# A minibinder for ketohydroxyglutarate aldolase, side chain by side chain

The starting design is a helical minibinder of 63 residues that lies across surface loops and short helical stretches of ketohydroxyglutarate aldolase from Chitinophagaceae.

Target sequence: MHKKEQVLQALLNQKLLPLYYHESASTSLAVLRALYKGGVRLVEYTNRGANALSNFSELRKAVDVDMPDMLLGIGTIKNKNQAKQYIDAGADFIVCPSTNTEVAQVTQDAGLLWIPGCMTPTEIAMAENAGAELVKIFPGNLLGPSYISAVKDLFPGLKFMPTGGVEVEESNLKSWFNAGVVAVGMGSKLITKDMMEQRDETSIANASIKALALAQEAAK

Starting design: VDYTEAELAALTYDELSAVLRSGQPLSPSRQRALEARMDSYRQRMLDSDEDDDEAEERLRRER

Co-folded model of the target and the binder:
């Protein structure tokens, strides 16, 4: 199975894409291990600070040694040079806050899943025409689940995932999956700042177990 | 509510969300103003190291 297909299938199965960043490499690793203990096998680290690339490289090494079935991607990729850096560092997939066709080309030429961010039908169409199979609806809370219901029939076969405004809560998750998403992205609603600062691995693992179960149930 | 182009360009976060969630069709020029306002909010979310939920909460509090 090619890497792109492996990641897409893993996302469809997991229904949840946790995302996070911390400036400390050791904290970033502790969070990743806690997510893994909670059953997470697909994670988006994010390009949000000066230490992001070096931290990602340390996470990559740890995954390869201790968590070899974890698929580790990178988000907040804004241009092709950033995409190239993380592809070279071993990213399993690339997530973007916008639709950028240079990132699409670089990512897909490397055989990796590209997940562009979209707000408008024009952006969704551009992403689909550039080869996207899955688009991130971002910011999700601004747009809401009803937006997905409104646009999905215009793009048959395209898959949708919101980020922003997704909570570890039954009715919230049900509203998104009822609107037709295939997965949801979750950041600080899943992995709080306090959990990361305290390296509260038990709370992160328990939150992951709960979120995974709720997402599976909401998707039925 | 029928917003003018100038009003669309100045929507608060909550007003923008309400317009987007209503699904009301707009003229081409109003649609462009709405999309420019959407892009302005996305760009402001990306201008920081905050995660998406933190940035969104900050922008909801700003006028």
């Amino acid at each position: 199975m090619h890497k792109k297909e492996q990641v897409l299938q893993a996302l469809l199965n997991q229904k949840l894409l946790p995302l996070y960043y911390h400036e400390s490499a050791s904290t970033s690793l502790a969070v990743l291990r806690a997510l893994y203990k909670g059953g997470v096998r697909l994670v988006e680290y994010t390009n949000r600070g000066a230490n992001a690339l070096s931290n990602f490289s340390e996470l990559r090494k740890a995954v390869d040694v201790d968590m070899p079935d974890m698929l580790l991607g990178i988000g907040t990729i804004k241009n092709k040079n950033q995409a190239k850096q993380y592809i070279d560092a071993g990213a399993d997939f690339i997530v973007c806050p916008s639709t950028n066709t240079e990132v699409a080309q670089v990512t897909q030429d490397a055989g990796l899943l590209w997940i562009p961010g979209c707000m408008t039908p024009t952006e969704i169409a551009m992403a689909e025409n550039a080869g996207a199979e899955l688009v991130k609806i971002f910011p999700g809370n601004l747009l809401g689940p009803s937006y997905i219901s409104a646009v999905k029939d215009l793009f048959p076969g395209l898959k949708f995932m919101p980020t922003g405004g997704v909570e570890v809560e039954e009715s919230n998750l049900k509203s998104w999956f009822n609107a037709g998403v295939v997965a949801v992205g979750m950041g600080s609603k899943l992995i709080t700042k306090d959990m990361m600062e305290q390296r509260d691995e038990t709370s992160i693992a328990n939150a992951s177990i709960k979120a995974l179960a709720l997402a599976q149930e909401a998707a039925k | 509510v029928d917003y003018t182009e100038a009003e669309l360009a100045a929507l608060t976060y909550d007003e923008l969300s309400a317009v987007l969630r209503s699904g009301q069709p707009l003229s081409p020029s109003r649609q462009r103003a709405l999309e420019a306002r959407m892009d302005s909010y996305r760009q402001r979310m990306l201008d920081s190291d905050e995660d998406d939920d933190e940035a969104e909460e900050r922008l909801r509090r700003e006028r």

The binder's helix 2 gathers around the target's Asn141 and Leu142, while helix 3 covers target Pro97, Met119, Phe138 and Pro139. An acidic loop and helix 4 then meet target Arg48, Ser188 and Lys189.

All structures and outcomes here are computed, not measured, with each effect drawn from a comparison of predicted interfaces. Each variant is built on, and judged against, the working design, meaning the best so far.

## Helices 2 and 3

What does isoleucine in place of Leu46 do in helix 3? The prediction is about level, so leucine stays. Leucine rests against target Pro97 and Phe138, whereas isoleucine keeps Pro97, trades Phe138 for target Lys78 and hydrogen-bonds to that lysine through its backbone. The exchange appears to be an even one.

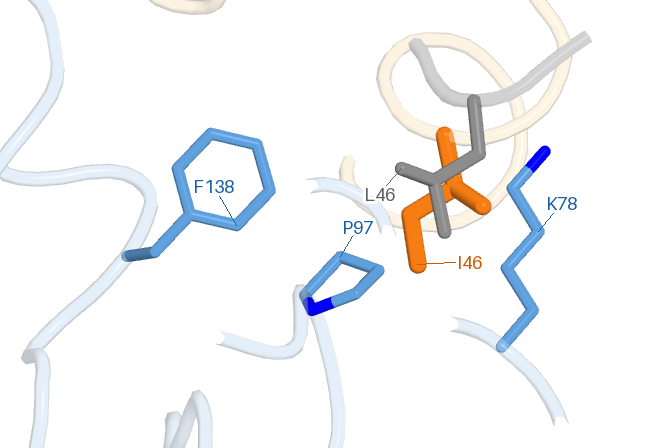
Isoleucine in place of Leu46 beside target Lys78, Pro97 and Phe138, with the old side chain gray, the new one orange and target residues blue. Each close-up shows one of several predicted models, with close polar atoms joined by dashes; the text follows the consensus of the predictions, so the two can differ.

Does glutamine in place of Arg30, earlier in the same helix, matter? The calculation is indifferent, and arginine remains. Neither residue makes lasting contact with the target, which probably explains why the charge is dispensable.

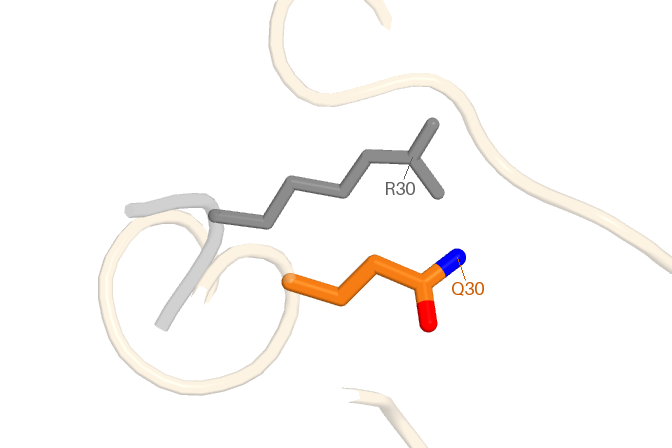
Glutamine in place of Arg30, with no target residue near enough to draw.

What about isoleucine in place of Leu20, in helix 2? This variant comes out ahead in the prediction and becomes the working design. Leucine touches target Leu142, while isoleucine also reaches its neighbor Leu143. Branching nearer the backbone seems to fit this hydrophobic patch better at no cost in bulk.

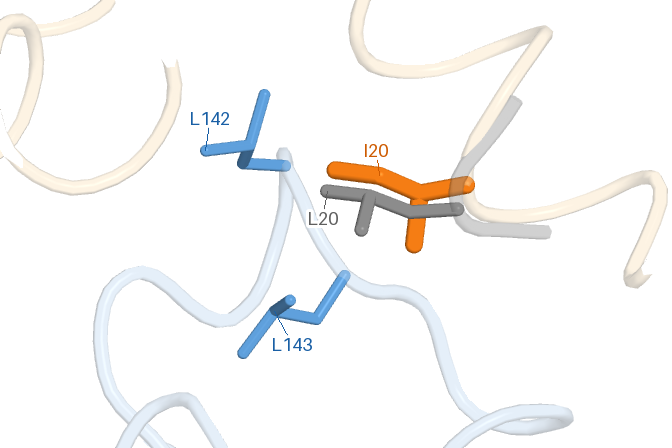
Isoleucine in place of Leu20, with target Leu142 and Leu143.

## Charged residues along the interface

How does the binder fare with glycine in place of Arg21 in helix 2 and leucine in place of Asp53 in helix 4? The pair is predicted to destabilize the complex and is dropped. Arg21 hydrogen-bonds to the backbone of target Asn141, and Asp53 to that of target Gly165. Neither replacement does so, although leucine still leans on target Lys189. The binder also shifts, and its Tyr13 and Ser17 lose their bonds to target Leu142. Either change could be responsible.

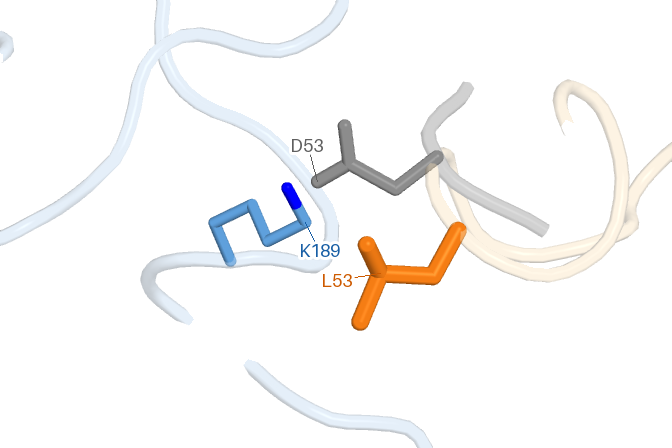
Leucine in place of Asp53 near target Lys189, with the old binder overlaid on the new pose.

What happens with tryptophan in place of Glu50, in the binder's loop? The calculation disfavors it, so glutamate stays. The backbone of Glu50 hydrogen-bonds to target Arg48, which tryptophan only grazes. A bulky ring may keep the loop from presenting its backbone in the same way.

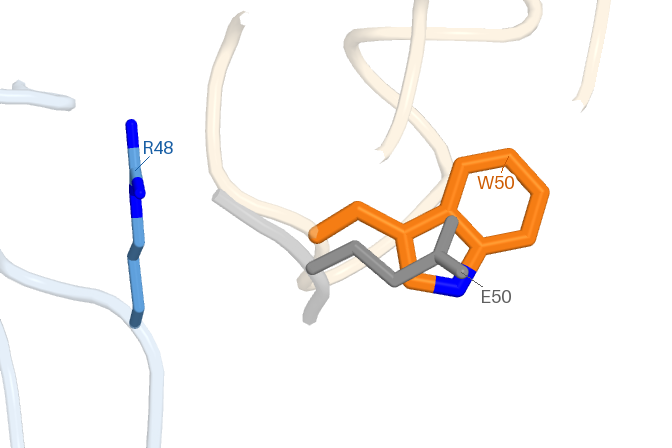
Tryptophan in place of Glu50, with target Arg48.

## The helices facing target residues 138 to 143

What comes of phenylalanine in place of Ser17, in helix 2? It comes out behind in the prediction and is set aside. Serine nestles against target Leu142 and hydrogen-bonds to its backbone. The ring touches target Met119, Pro139, Leu142 and Leu143 but cannot make that bond, and binder Tyr13 and Leu16 lose hold of Leu142. The wider reach apparently unseats the neighbors.

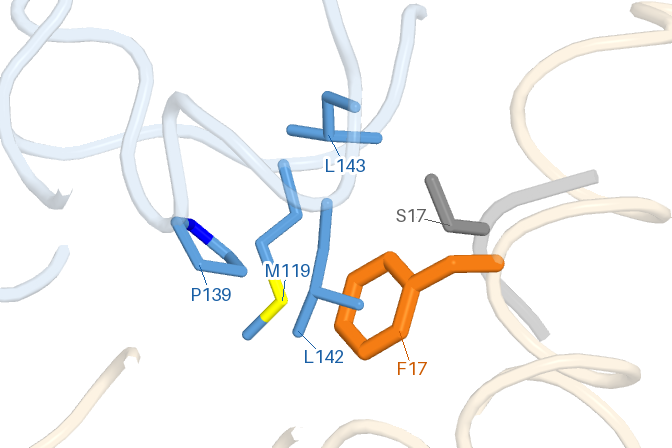
Phenylalanine in place of Ser17 among target Met119, Pro139, Leu142 and Leu143, with the old binder overlaid on the new pose.

And isoleucine in place of Ser17? The calculation strongly disfavors it, and serine is retained. The binder can no longer be placed reliably, so there are no new contacts to read. As with phenylalanine, added bulk and the missing hydroxyl are plausible causes.

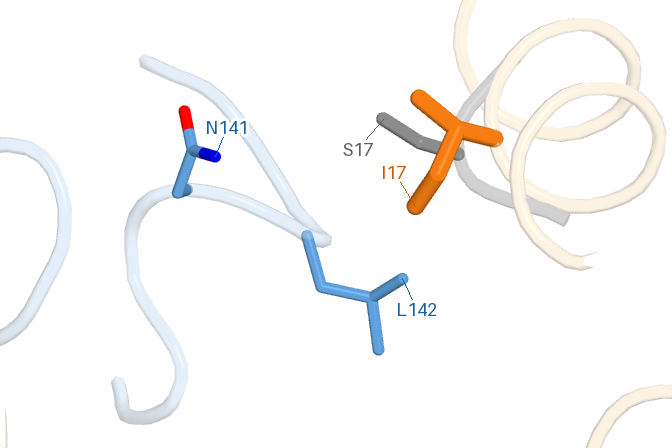
Isoleucine in place of Ser17 near target Asn141 and Leu142, with the variant overlaid on the earlier pose.

What if helix 3 carries isoleucine in place of both Met45 and Leu46? The pair is predicted to stabilize the complex, and both enter the working design. Position 45 still meets target Phe138 and Pro139, and position 46 touches target Lys78, Pro97 and Phe138, as leucine does by this stage, though without the backbone bond to Lys78. Binder Arg42 gains contact with target Pro139, while binder Tyr13 loses its bond to target Leu142. These contacts do not clearly explain the gain. The earlier level result at 46 points toward position 45 or the combination, but the change at 45 is untested alone.

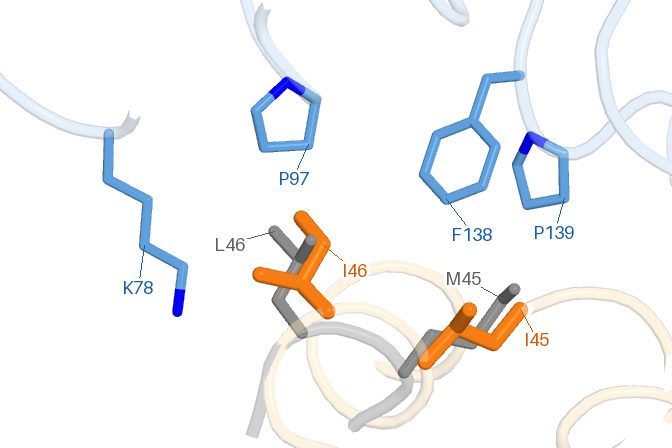
Isoleucine in place of Met45 and Leu46, with target Lys78, Pro97, Phe138 and Pro139.

## The acidic loop

How does the loop take to glutamate in place of Asp51? The variant falls behind in the prediction and is not kept. Aspartate forms a salt bridge with target Arg48 and hydrogen-bonds to the side chain and backbone of target Ser188. Glutamate instead bonds to target Thr76 and pairs with target Lys136, landing near the like charge of target Glu44. That repulsion and the loss of the old partners may outweigh the new bonds.

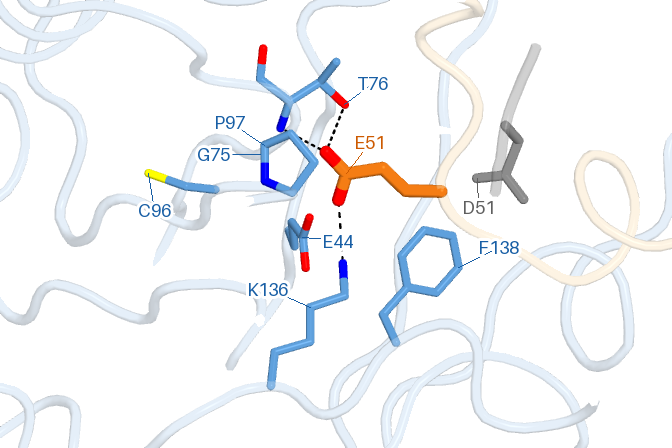
Glutamate in place of Asp51 near target Glu44, Thr76, Pro97, Lys136 and Phe138, with the old binder overlaid on the new pose.

What about glutamine in place of Asp51? This too is disfavored by the calculation, leaving aspartate in the working design. Glutamine stays against target Ser188, but without the hydrogen bonds or the salt bridge. Taken together, the variants suggest that this site suits a short acidic side chain.

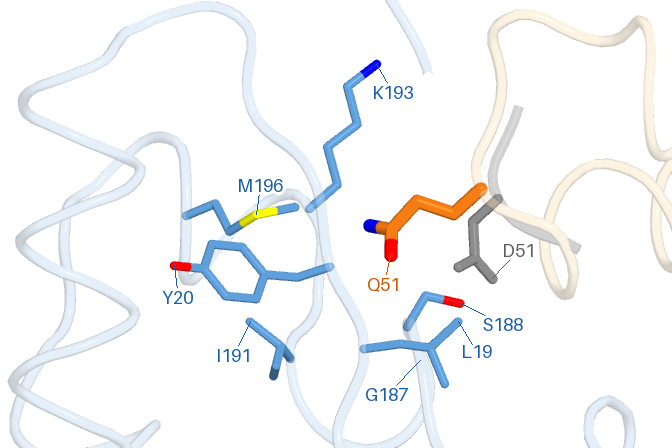
Glutamine in place of Asp51, with target residues including Leu19, Gly187, Ser188 and Lys193.

## Across the helical face

What follows from leucine in place of Ser17 together with asparagine in place of Arg42? The pair comes out far behind in the prediction and is discarded. No dependable arrangement of the complex emerges. In the working design, Ser17 bonds to target Leu142, while Arg42 in helix 3 lies along target Met119, Phe138 and Pro139 and forms a salt bridge with target Glu123. Both changes threaten these contacts, and their effects cannot be separated.

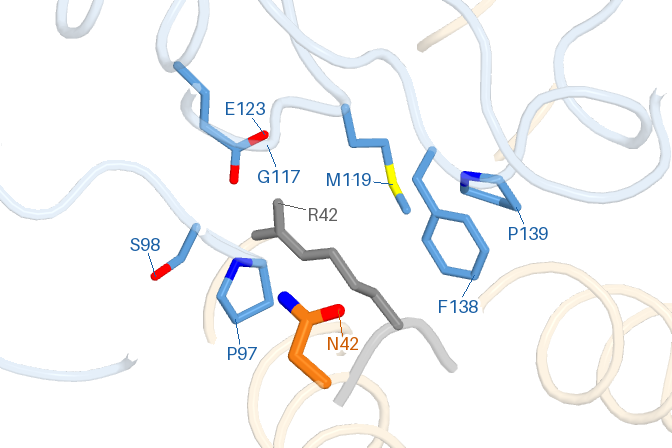
Asparagine in place of Arg42, with target residues including Met119, Glu123, Phe138 and Pro139.

How does helix 4 respond to isoleucine in place of Glu56? The change is predicted to stabilize the complex greatly and is carried forward. Glutamate touches target Asn141 and bonds to the backbone of target Leu142, whereas isoleucine settles against target Gly164. Binder Tyr13 now hydrogen-bonds to Asn141, and binder Asp53 to the backbone of target Ser188. Glycine leaves its backbone exposed, so a compact nonpolar group may fit closely there while freeing Asn141 for the tyrosine.

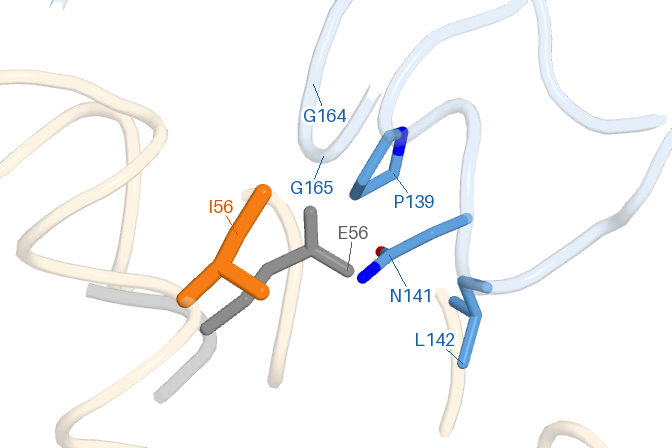
Isoleucine in place of Glu56, with target Pro139, Asn141, Leu142, Gly164 and Gly165.

What does tyrosine in place of Ile20 bring to helix 2? It is disfavored by the calculation, so isoleucine stays. Tyrosine keeps target Leu143 and reaches target Tyr147 but gives up target Leu142. Of the residues tried here, only isoleucine spans both leucines, which may be its advantage.

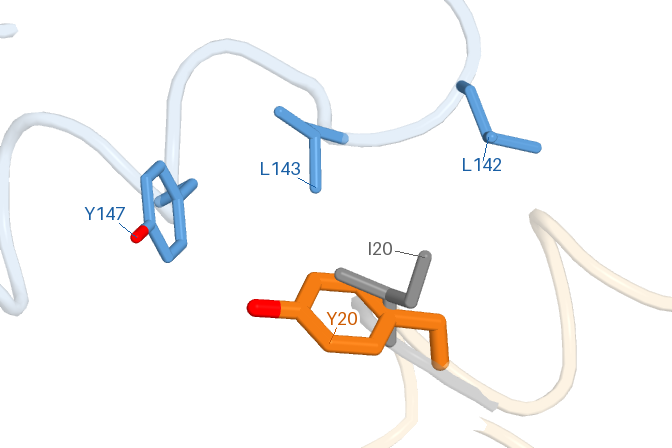
Tyrosine in place of Ile20, with target Leu142, Leu143 and Tyr147.

What about phenylalanine in place of Tyr13 in helix 2, with glutamine in place of Glu35 in helix 3? Together they are predicted to destabilize the complex, and neither is kept. Phenylalanine still lies against target Asn141 and Leu142 but lacks the hydroxyl that bonds to Asn141. Glutamine only skims target Met119 and Thr120, where glutamate sits against Thr120. Either loss could account for the result.

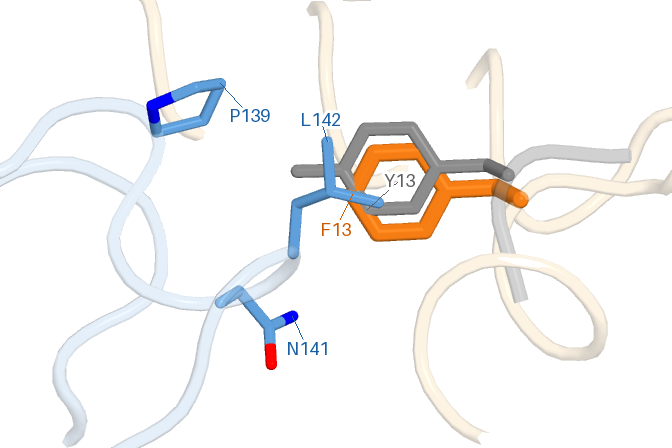
Phenylalanine in place of Tyr13, with target Pro139, Asn141 and Leu142.

Does methionine in place of Arg21, along with leucine in place of Glu54 in helix 4, alter things? The prediction hardly moves, and the working design stands. Methionine gives up the bond to the backbone of target Asn141 for glancing contacts nearby, and position 54 merely brushes the target either way. Unless the changes offset each other, arginine's bond seems dispensable.

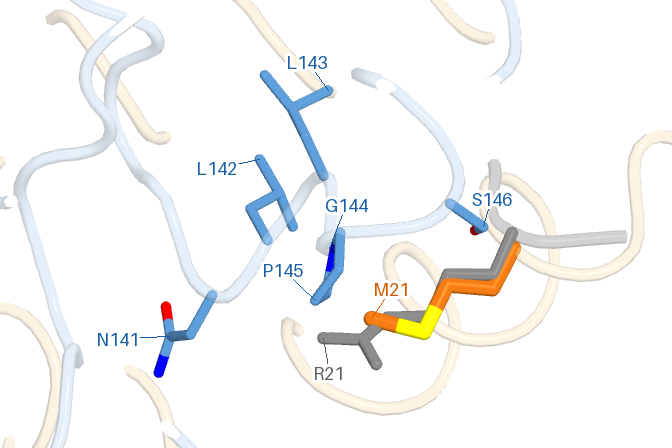
Methionine in place of Arg21, with target Asn141 through Ser146.

## The interface as a whole

The best design has isoleucine in place of Leu20, Met45, Leu46 and Glu56. It comes out far ahead of the start in the prediction, with a confidently modelled interface.

Its sequence: VDYTEAELAALTYDELSAVIRSGQPLSPSRQRALEARMDSYRQRIIDSDEDDDEAIERLRRER

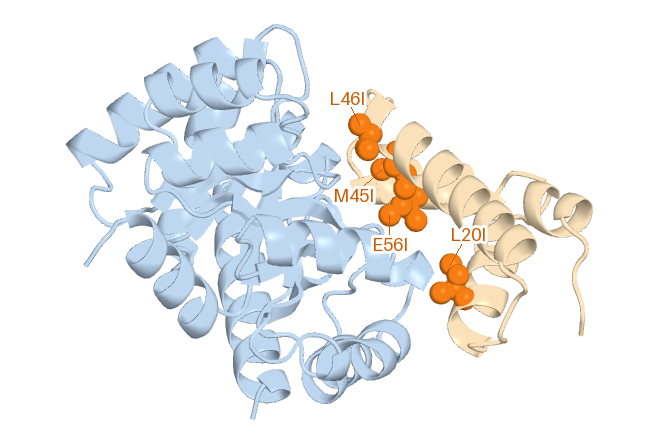
The whole complex, with the target pale blue, the binder pale orange and side chains that differ from the start as orange spheres.

The predictions favor compact, branched hydrophobic side chains at binder position 20, across target Leu142 and Leu143, and at position 56, against target Gly164. They also favor isoleucines as a pair at 45 and 46, over target Pro97, Phe138 and Pro139.

Around these, they favor small polar residues: serine at 17 for the backbone of target Leu142, and aspartate at 51 for target Ser188. Binder Glu50 is worth keeping near target Arg48. So, in their own sites, are binder Tyr13, Glu35, Arg42 and Asp53, though that evidence comes only from paired changes.

The predictions disfavor larger hydrophobic groups at 17, the aromatic rings tried at 20 and 50, and longer side chains at 51. Against this target, touching more residues seems to matter less than fitting closely without displacing the neighbors.